User: The target is the hydrogenase maturation factor HypA from Sporomusaceae.

Target sequence: MHEMAIAQSILDIVLQTAADHGATRVNTIKLLIGEMTQIVPQSLEFGFTTLAAGTIAQHASLQIKIVPAQGKCNQCGYQFHIQCFMFSCPDCHSISIEILSGRELLVDALEVE

Starting binder sequence: NKKKKRKIYLAILILAAIKASQGASEEEKKEAIEELKEQKKYWRKKVKEEGAENVEEEERLYDKAMKRLLKKLEKQ

Expert: Every structure and every verdict on binding here comes from computation, not from experiment.

User: What do the binder substitutions K4R and L13A do?

Expert: The variant ranks about level with the baseline, which remains the starting design. In a binder loop, R4 only grazes target V112 and E113, as K4 does. On the second strand, A13 is as marginal to target L105 and L106 as leucine is. Binder I14 gains contact with target I6, but neither substituted side chain appears to contribute much.

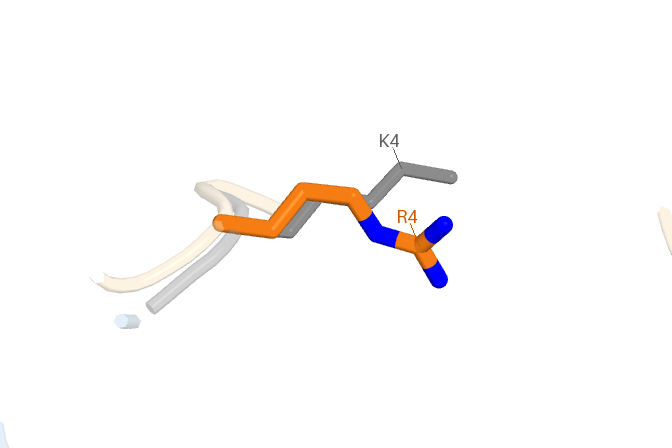
K4R, with no target residue near enough to draw; close-ups show old side chains in gray, new ones in orange and target residues in blue. Only one of the repeated predictions is pictured each time, with dashes for its possible hydrogen bonds; a bond that most other predictions lack is treated as absent in the text.

User: How about L10H with A17T?

Expert: Predicted binding is essentially unchanged, so neither is kept. Binder L10, in the loop between the strands, rests against target T17, V107 and L110. The more polar histidine retains only T17, along with the backbone hydrogen bond to target D108. In the binder's first helix, threonine at 17 meets target I13 just as alanine does. That backbone bond may help position 10 tolerate the change.

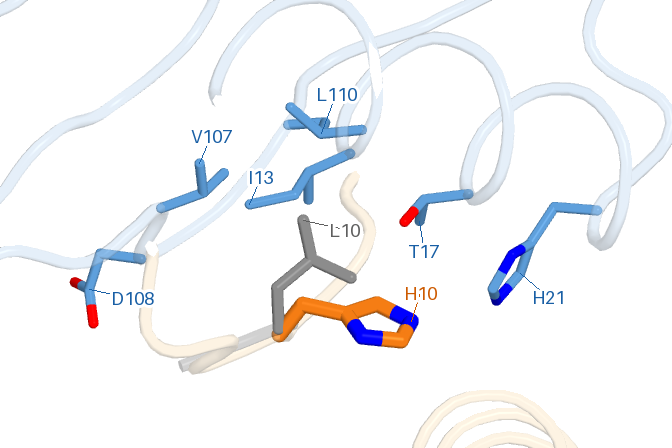
L10H with target I13, T17, H21, V107, D108 and L110.

User: What happens with I8V and Y42A?

Expert: The ranking hardly moves, and the baseline stays. On the binder's first strand, I8 touches target T17, H21, L110 and V112. The shorter valine reaches only H21 but keeps the backbone bond to L110. In the second helix, Y42A removes a hydrogen bond to target D108, and binder I18 also loses target S9. These contacts seem dispensable while the strands stay paired.

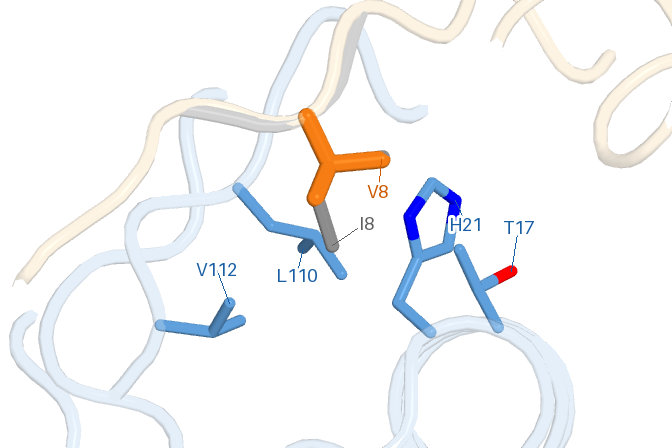
I8V with target T17, H21, L110 and V112.

User: And L15Y with I18L, both in the first helix?

Expert: This pair also ranks alongside the baseline and is dropped. Binder Y15 lies against target L105, as leucine does, while L18 trades target I6 and S9 for A5. Binder R6 stops packing against target H21. This part of the surface apparently accepts several shapes of greasy side chain.

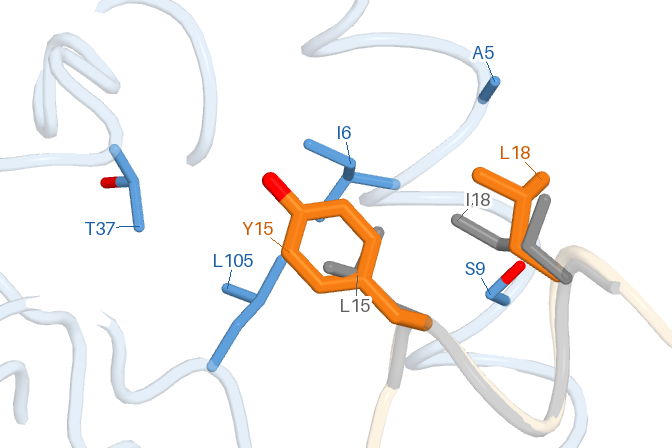
I18L and L15Y with target A5, I6, S9, T37 and L105.

User: What about Y9L and L61M?

Expert: They make no real difference to predicted binding and are not retained. Binder position 9, on the first strand, only skims the target near D108 with either residue. In the third helix, flexible M61 adds target D20 to the H21 contact that leucine makes, while binder I8 loses its packing against target L110.

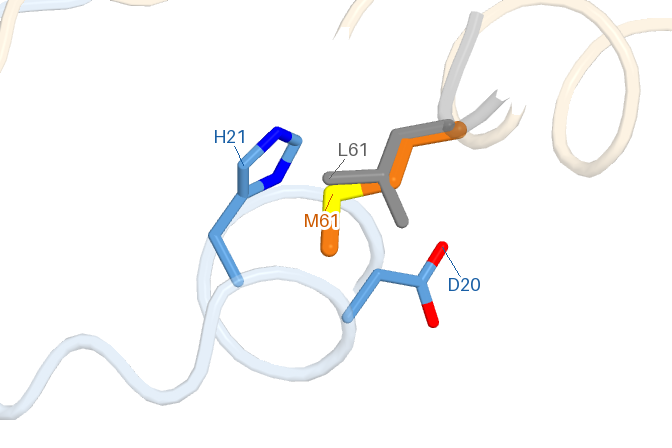
L61M with target D20 and H21.

User: Suppose L10H is paired with K7Y.

Expert: The variant ties with the baseline, which is kept. Binder K7, on the first strand, touches target A109 and sits near the like charge of target K30. Tyrosine removes that charge and leans on target E111 instead. Binder H10 now contacts target I13, T17 and V107 and hydrogen-bonds to T17, and binder E58 bonds to target H21. Both H10 and I8 lack the baseline's packing on target L110, so gains and losses may cancel.

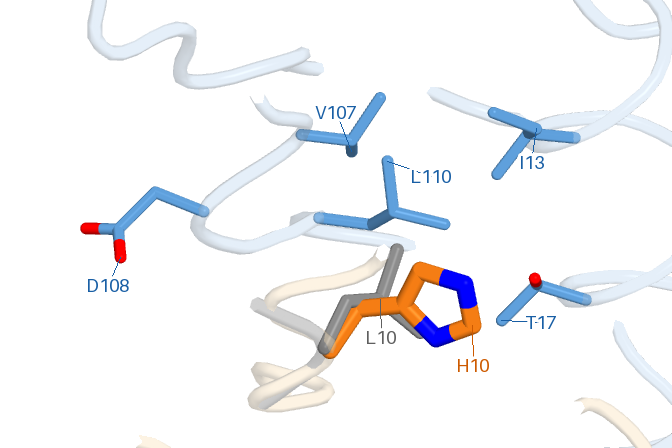
L10H with target I13, T17, V107, D108 and L110.

User: How do L13R and L15I fare?

Expert: Predicted binding is weaker, and both are discarded. Binder R13 still barely reaches target L105 and L106, and I15 keeps the L105 contact. Binder Y42 loses its hydrogen bond to target D108, but the Y42A variant tolerates that. A charge beside target leucines, or a beta-branched residue in a helix, could be unfavorable, though the contacts do not settle it.

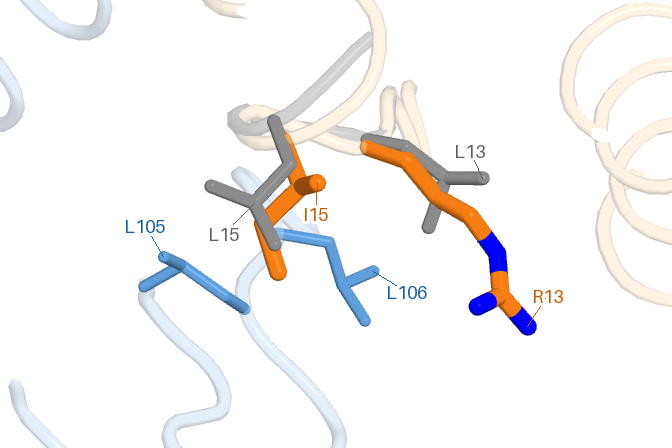
L15I and L13R with target L105 and L106.

User: What do A32G and K71E do?

Expert: This variant ranks lower, so the baseline stands. The positions lie in the binder's second and third helices, and neither holds a steady target contact before or after. Elsewhere, binder L13 gains target L106, while R6 loses its packing on target H21 and Y42 its bond to D108. The effect is presumably indirect, perhaps because glycine loosens a helix or the charge reversal disturbs the binder.

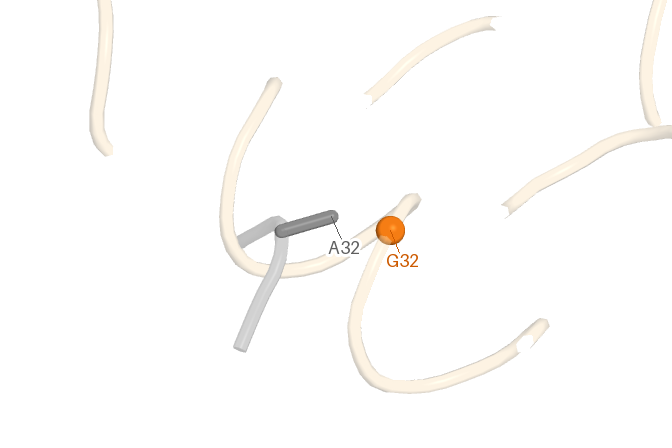
A32G, with no target residue near enough to draw.

User: Next, L13M with K46I?

Expert: The pair is predicted to impair binding and is not kept. Binder M13 gains packing against target L106. In the second helix, however, K46 lies against target D108 and forms a salt bridge with it, whereas the shorter, branched isoleucine scarcely reaches it. Binder Y42 also loses its D108 bond, and I8 loses target T17. Poorer coverage of D108 may contribute, but the substitutions cannot be separated.

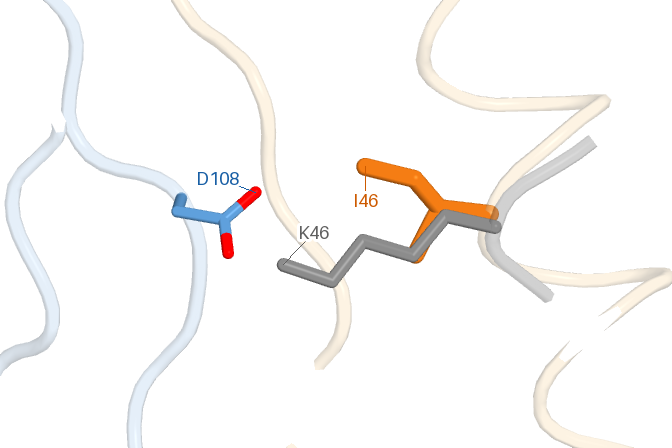
K46I with target D108.

User: What about A11P and L13I on the second strand?

Expert: The variant falls below the baseline and is set aside. Binder A11 makes a backbone hydrogen bond with target V107, which disappears with proline, a residue with no amide hydrogen to donate. Binder I13 only brushes the target, L10 loses target V107 and L110, and I18 loses S9. Disrupted strand pairing is a plausible cause.

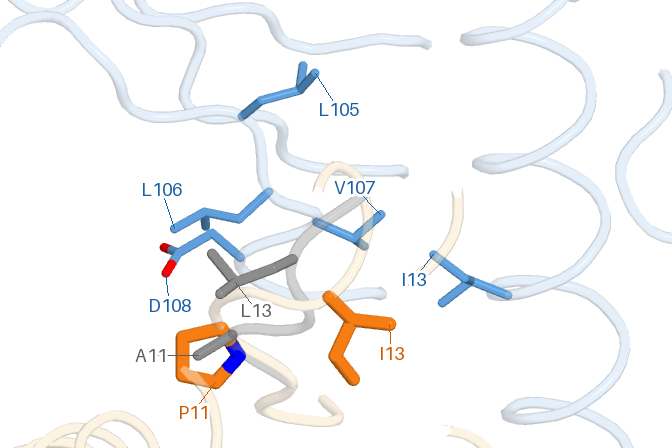
A11P and L13I with target I13, L105, L106, V107 and D108.

User: And L10I with S21K?

Expert: Predicted binding is stronger, and this variant becomes the baseline. Binder I10 preserves leucine's contacts with target T17, V107, L110 and D108. In the first helix, binder S21 has no steady partner, but the long, positive lysine forms a salt bridge with target D12. Binder K3 also pairs with target E113, and K7 packs against K30. The D12 bridge is an attractive explanation, although it is not tested alone.

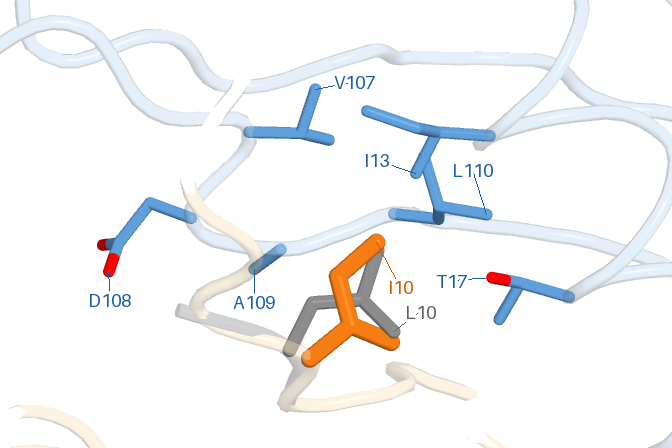
L10I with target I13, T17, V107, D108, A109 and L110.

User: What do E58H and L61H do in the third helix?

Expert: Together they are predicted to improve binding, so both join the baseline. Binder E58 only grazes target H21, and H58 has no steady contact. Binder H61 keeps leucine's packing against H21 and adds a hydrogen bond, which may suit a partner that is both a flat ring and polar. The gain comes despite binder K3 losing its E113 bridge and K7 losing target A109.

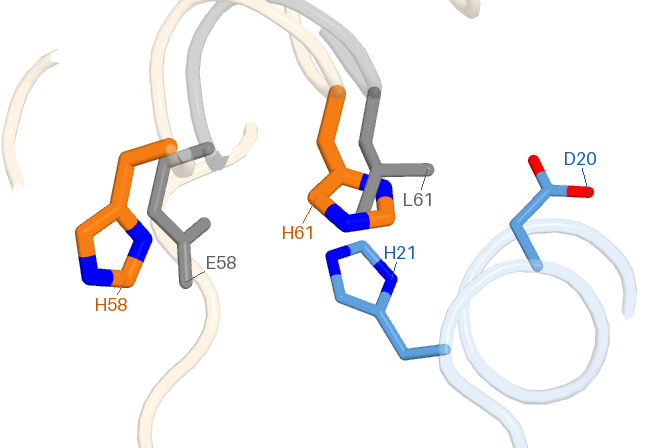
L61H and E58H with target D20 and H21.

User: How does K3E with I8V compare?

Expert: It ranks much the same, leaving the baseline in place. Binder K3 touches target E113 from a loop, and glutamate, which shares that residue's charge, gives up the contact. Binder V8 sheds target T17 and V112 but keeps H21 and the backbone bond to L110. Again, the backbone at position 8 seems more important than the side chain's reach.

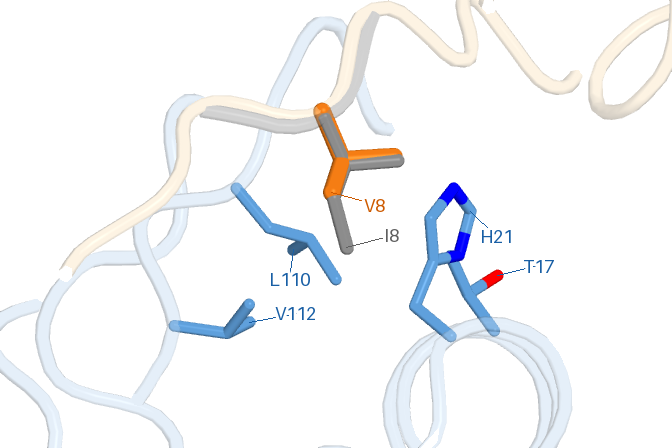
I8V with target T17, H21, L110 and V112.

User: What about L13F and R68E?

Expert: Predicted binding is far weaker, and neither is carried forward. Binder F13 gains contact with target L106, and I10 with A109, while Y42 loses its packing on D108. In the third helix, R68 lies along target Q16 and forms a salt bridge with D20. Glutamate loses both and shares the charge of D20. That reversal is a likely cause, though the bulky phenylalanine may also play a part.

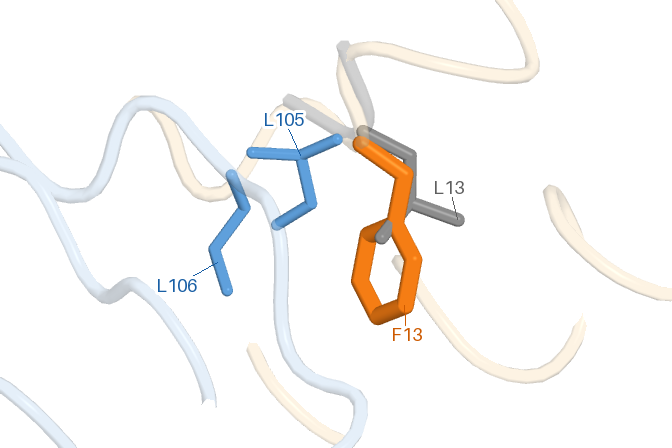
L13F with target L105 and L106.

User: And R6K with I10L?

Expert: The result is level with the baseline, which is retained. On the first strand, binder K6 keeps arginine's hydrogen bonds to the backbone of target H21 and V112, but stops packing against V112. Binder L10 matches isoleucine's contacts, while A11 loses a backbone bond to target D108. Leucine and isoleucine look interchangeable here, which points toward S21K as the source of the earlier gain.

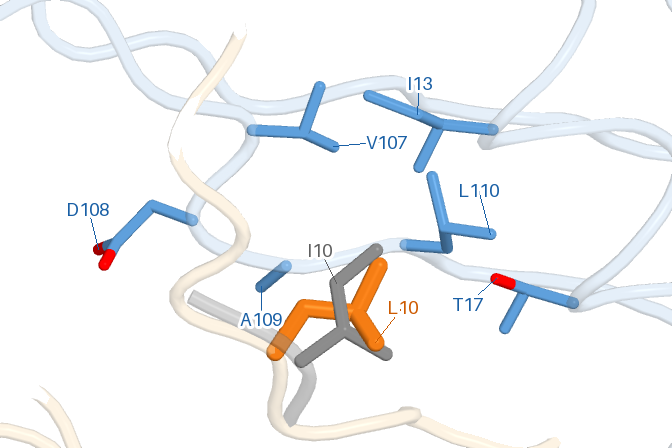
I10L with target I13, T17, V107, D108, A109 and L110.

User: What happens with K4R and K7F?

Expert: The variant ranks lower and is dropped. Binder R4 remains at the fringe of target V112 and E113. Binder F7 trades lysine's contact with target K30 for E111, and Y9 gains target A109. Removing a like charge might be expected to help, but neither aromatic variant at position 7 ranks higher. The contacts leave this decline unexplained.

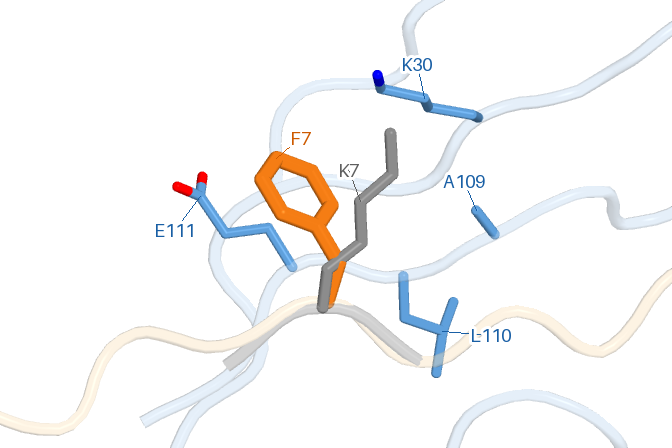
K7F with target K30, A109, L110 and E111.

User: How about A11K with L13V?

Expert: This variant ranks far lower, and the baseline holds. No reliable bound arrangement is predicted, so there are no new contacts to read. In the baseline, binder A11 makes backbone bonds with target V107 and D108, while L13 is peripheral. A long, charged side chain may fit poorly where the strands meet so closely, but valine's share is unknown.

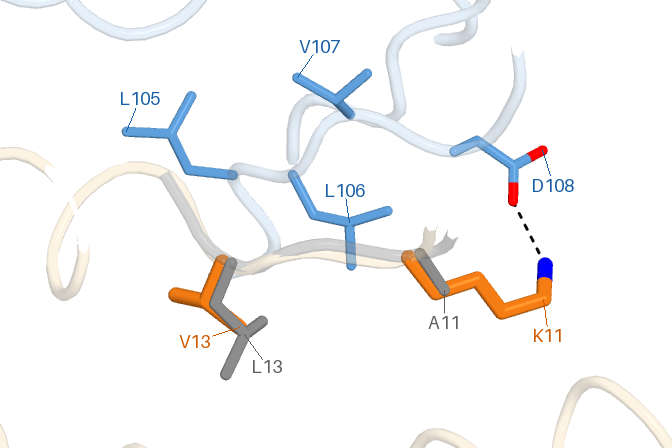
A11K and L13V with target L105, L106, V107 and D108.

User: What does I10L do alongside K46M?

Expert: The pair ranks higher and becomes the baseline. Binder L10 keeps target T17, L110 and the backbone bond to D108, exchanging V107 for A109. Binder M46 gives up the salt bridge with target D108 but still packs against it, unlike isoleucine. Since I10L with R6K is neutral, methionine may be the useful change, offering lysine's long, unbranched shape without its charge.

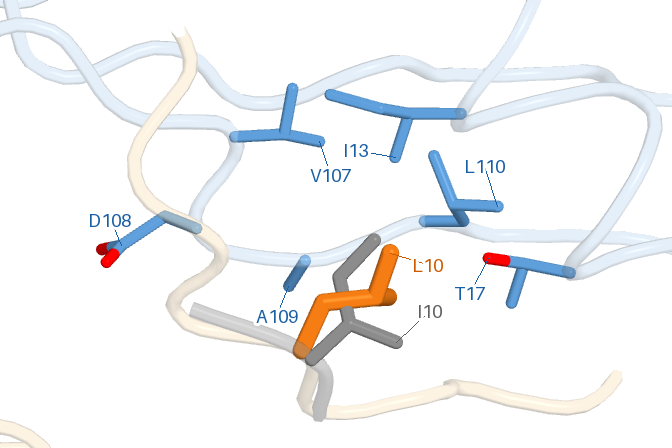
I10L with target I13, T17, V107, D108, A109 and L110.

User: And Y9F with K21R?

Expert: They are predicted to weaken binding, so the baseline is unchanged. Binder F9 lacks the hydroxyl but skims target D108 and A109 as tyrosine does, and R21 keeps the salt bridge with target D12. With the same partners on both sides, the contacts offer no explanation.

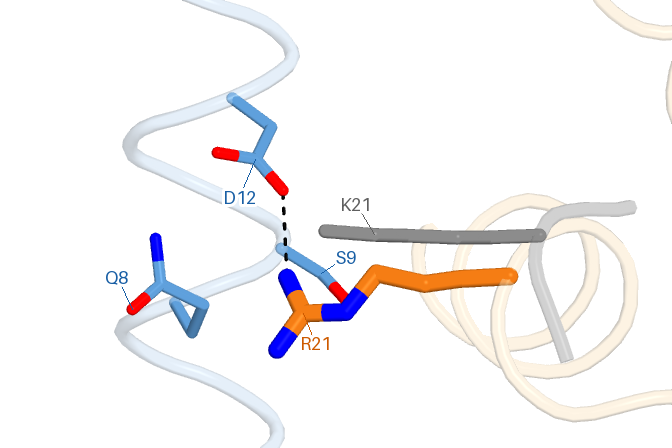
K21R with target Q8, S9 and D12.

User: Which design is best overall?

Expert: It is the variant carrying S21K, K46M, E58H and L61H, with position 10 back at leucine. It ranks far above the starting design, and its interface is predicted with confidence.

Final binder sequence: NKKKKRKIYLAILILAAIKAKQGASEEEKKEAIEELKEQKKYWRKMVKEEGAENVEEHERHYDKAMKRLLKKLEKQ

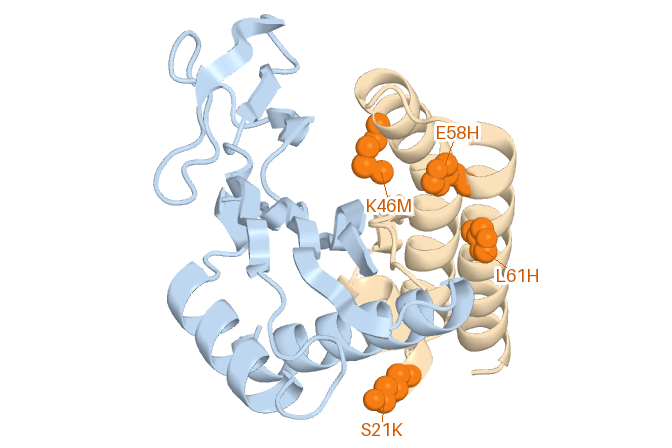
The whole final complex, with the target in pale blue, the binder in pale orange and side chains that differ from the start as orange spheres.

User: What does this target want from a binder?

Expert: The predictions favor backbone pairing along the target strand from L105 to V112, made by binder positions 6, 8, 10, 11, 12 and 14. Around it, hydrophobic I8, L10, I12, I14, L15, A17 and I18 cover that strand and the neighboring target helix. Several tolerate substitution, while I12 and I14 are untested.

Along the target helix, the predictions favor positive side chains facing the acids, with binder K21 at target D12 and R68 at D20, and a polar ring, binder H61, against target H21. At target D108, a long, unbranched side chain at binder position 46 seems to matter more than a salt bridge.

They argue against proline or lysine at binder position 11, an acid at 68 and isoleucine at 46. Extra contact with target L106 from position 13 brings no evident reward, and changes away from the interface can still cost. All of these preferences come from paired substitutions, so the role of any single residue remains an inference.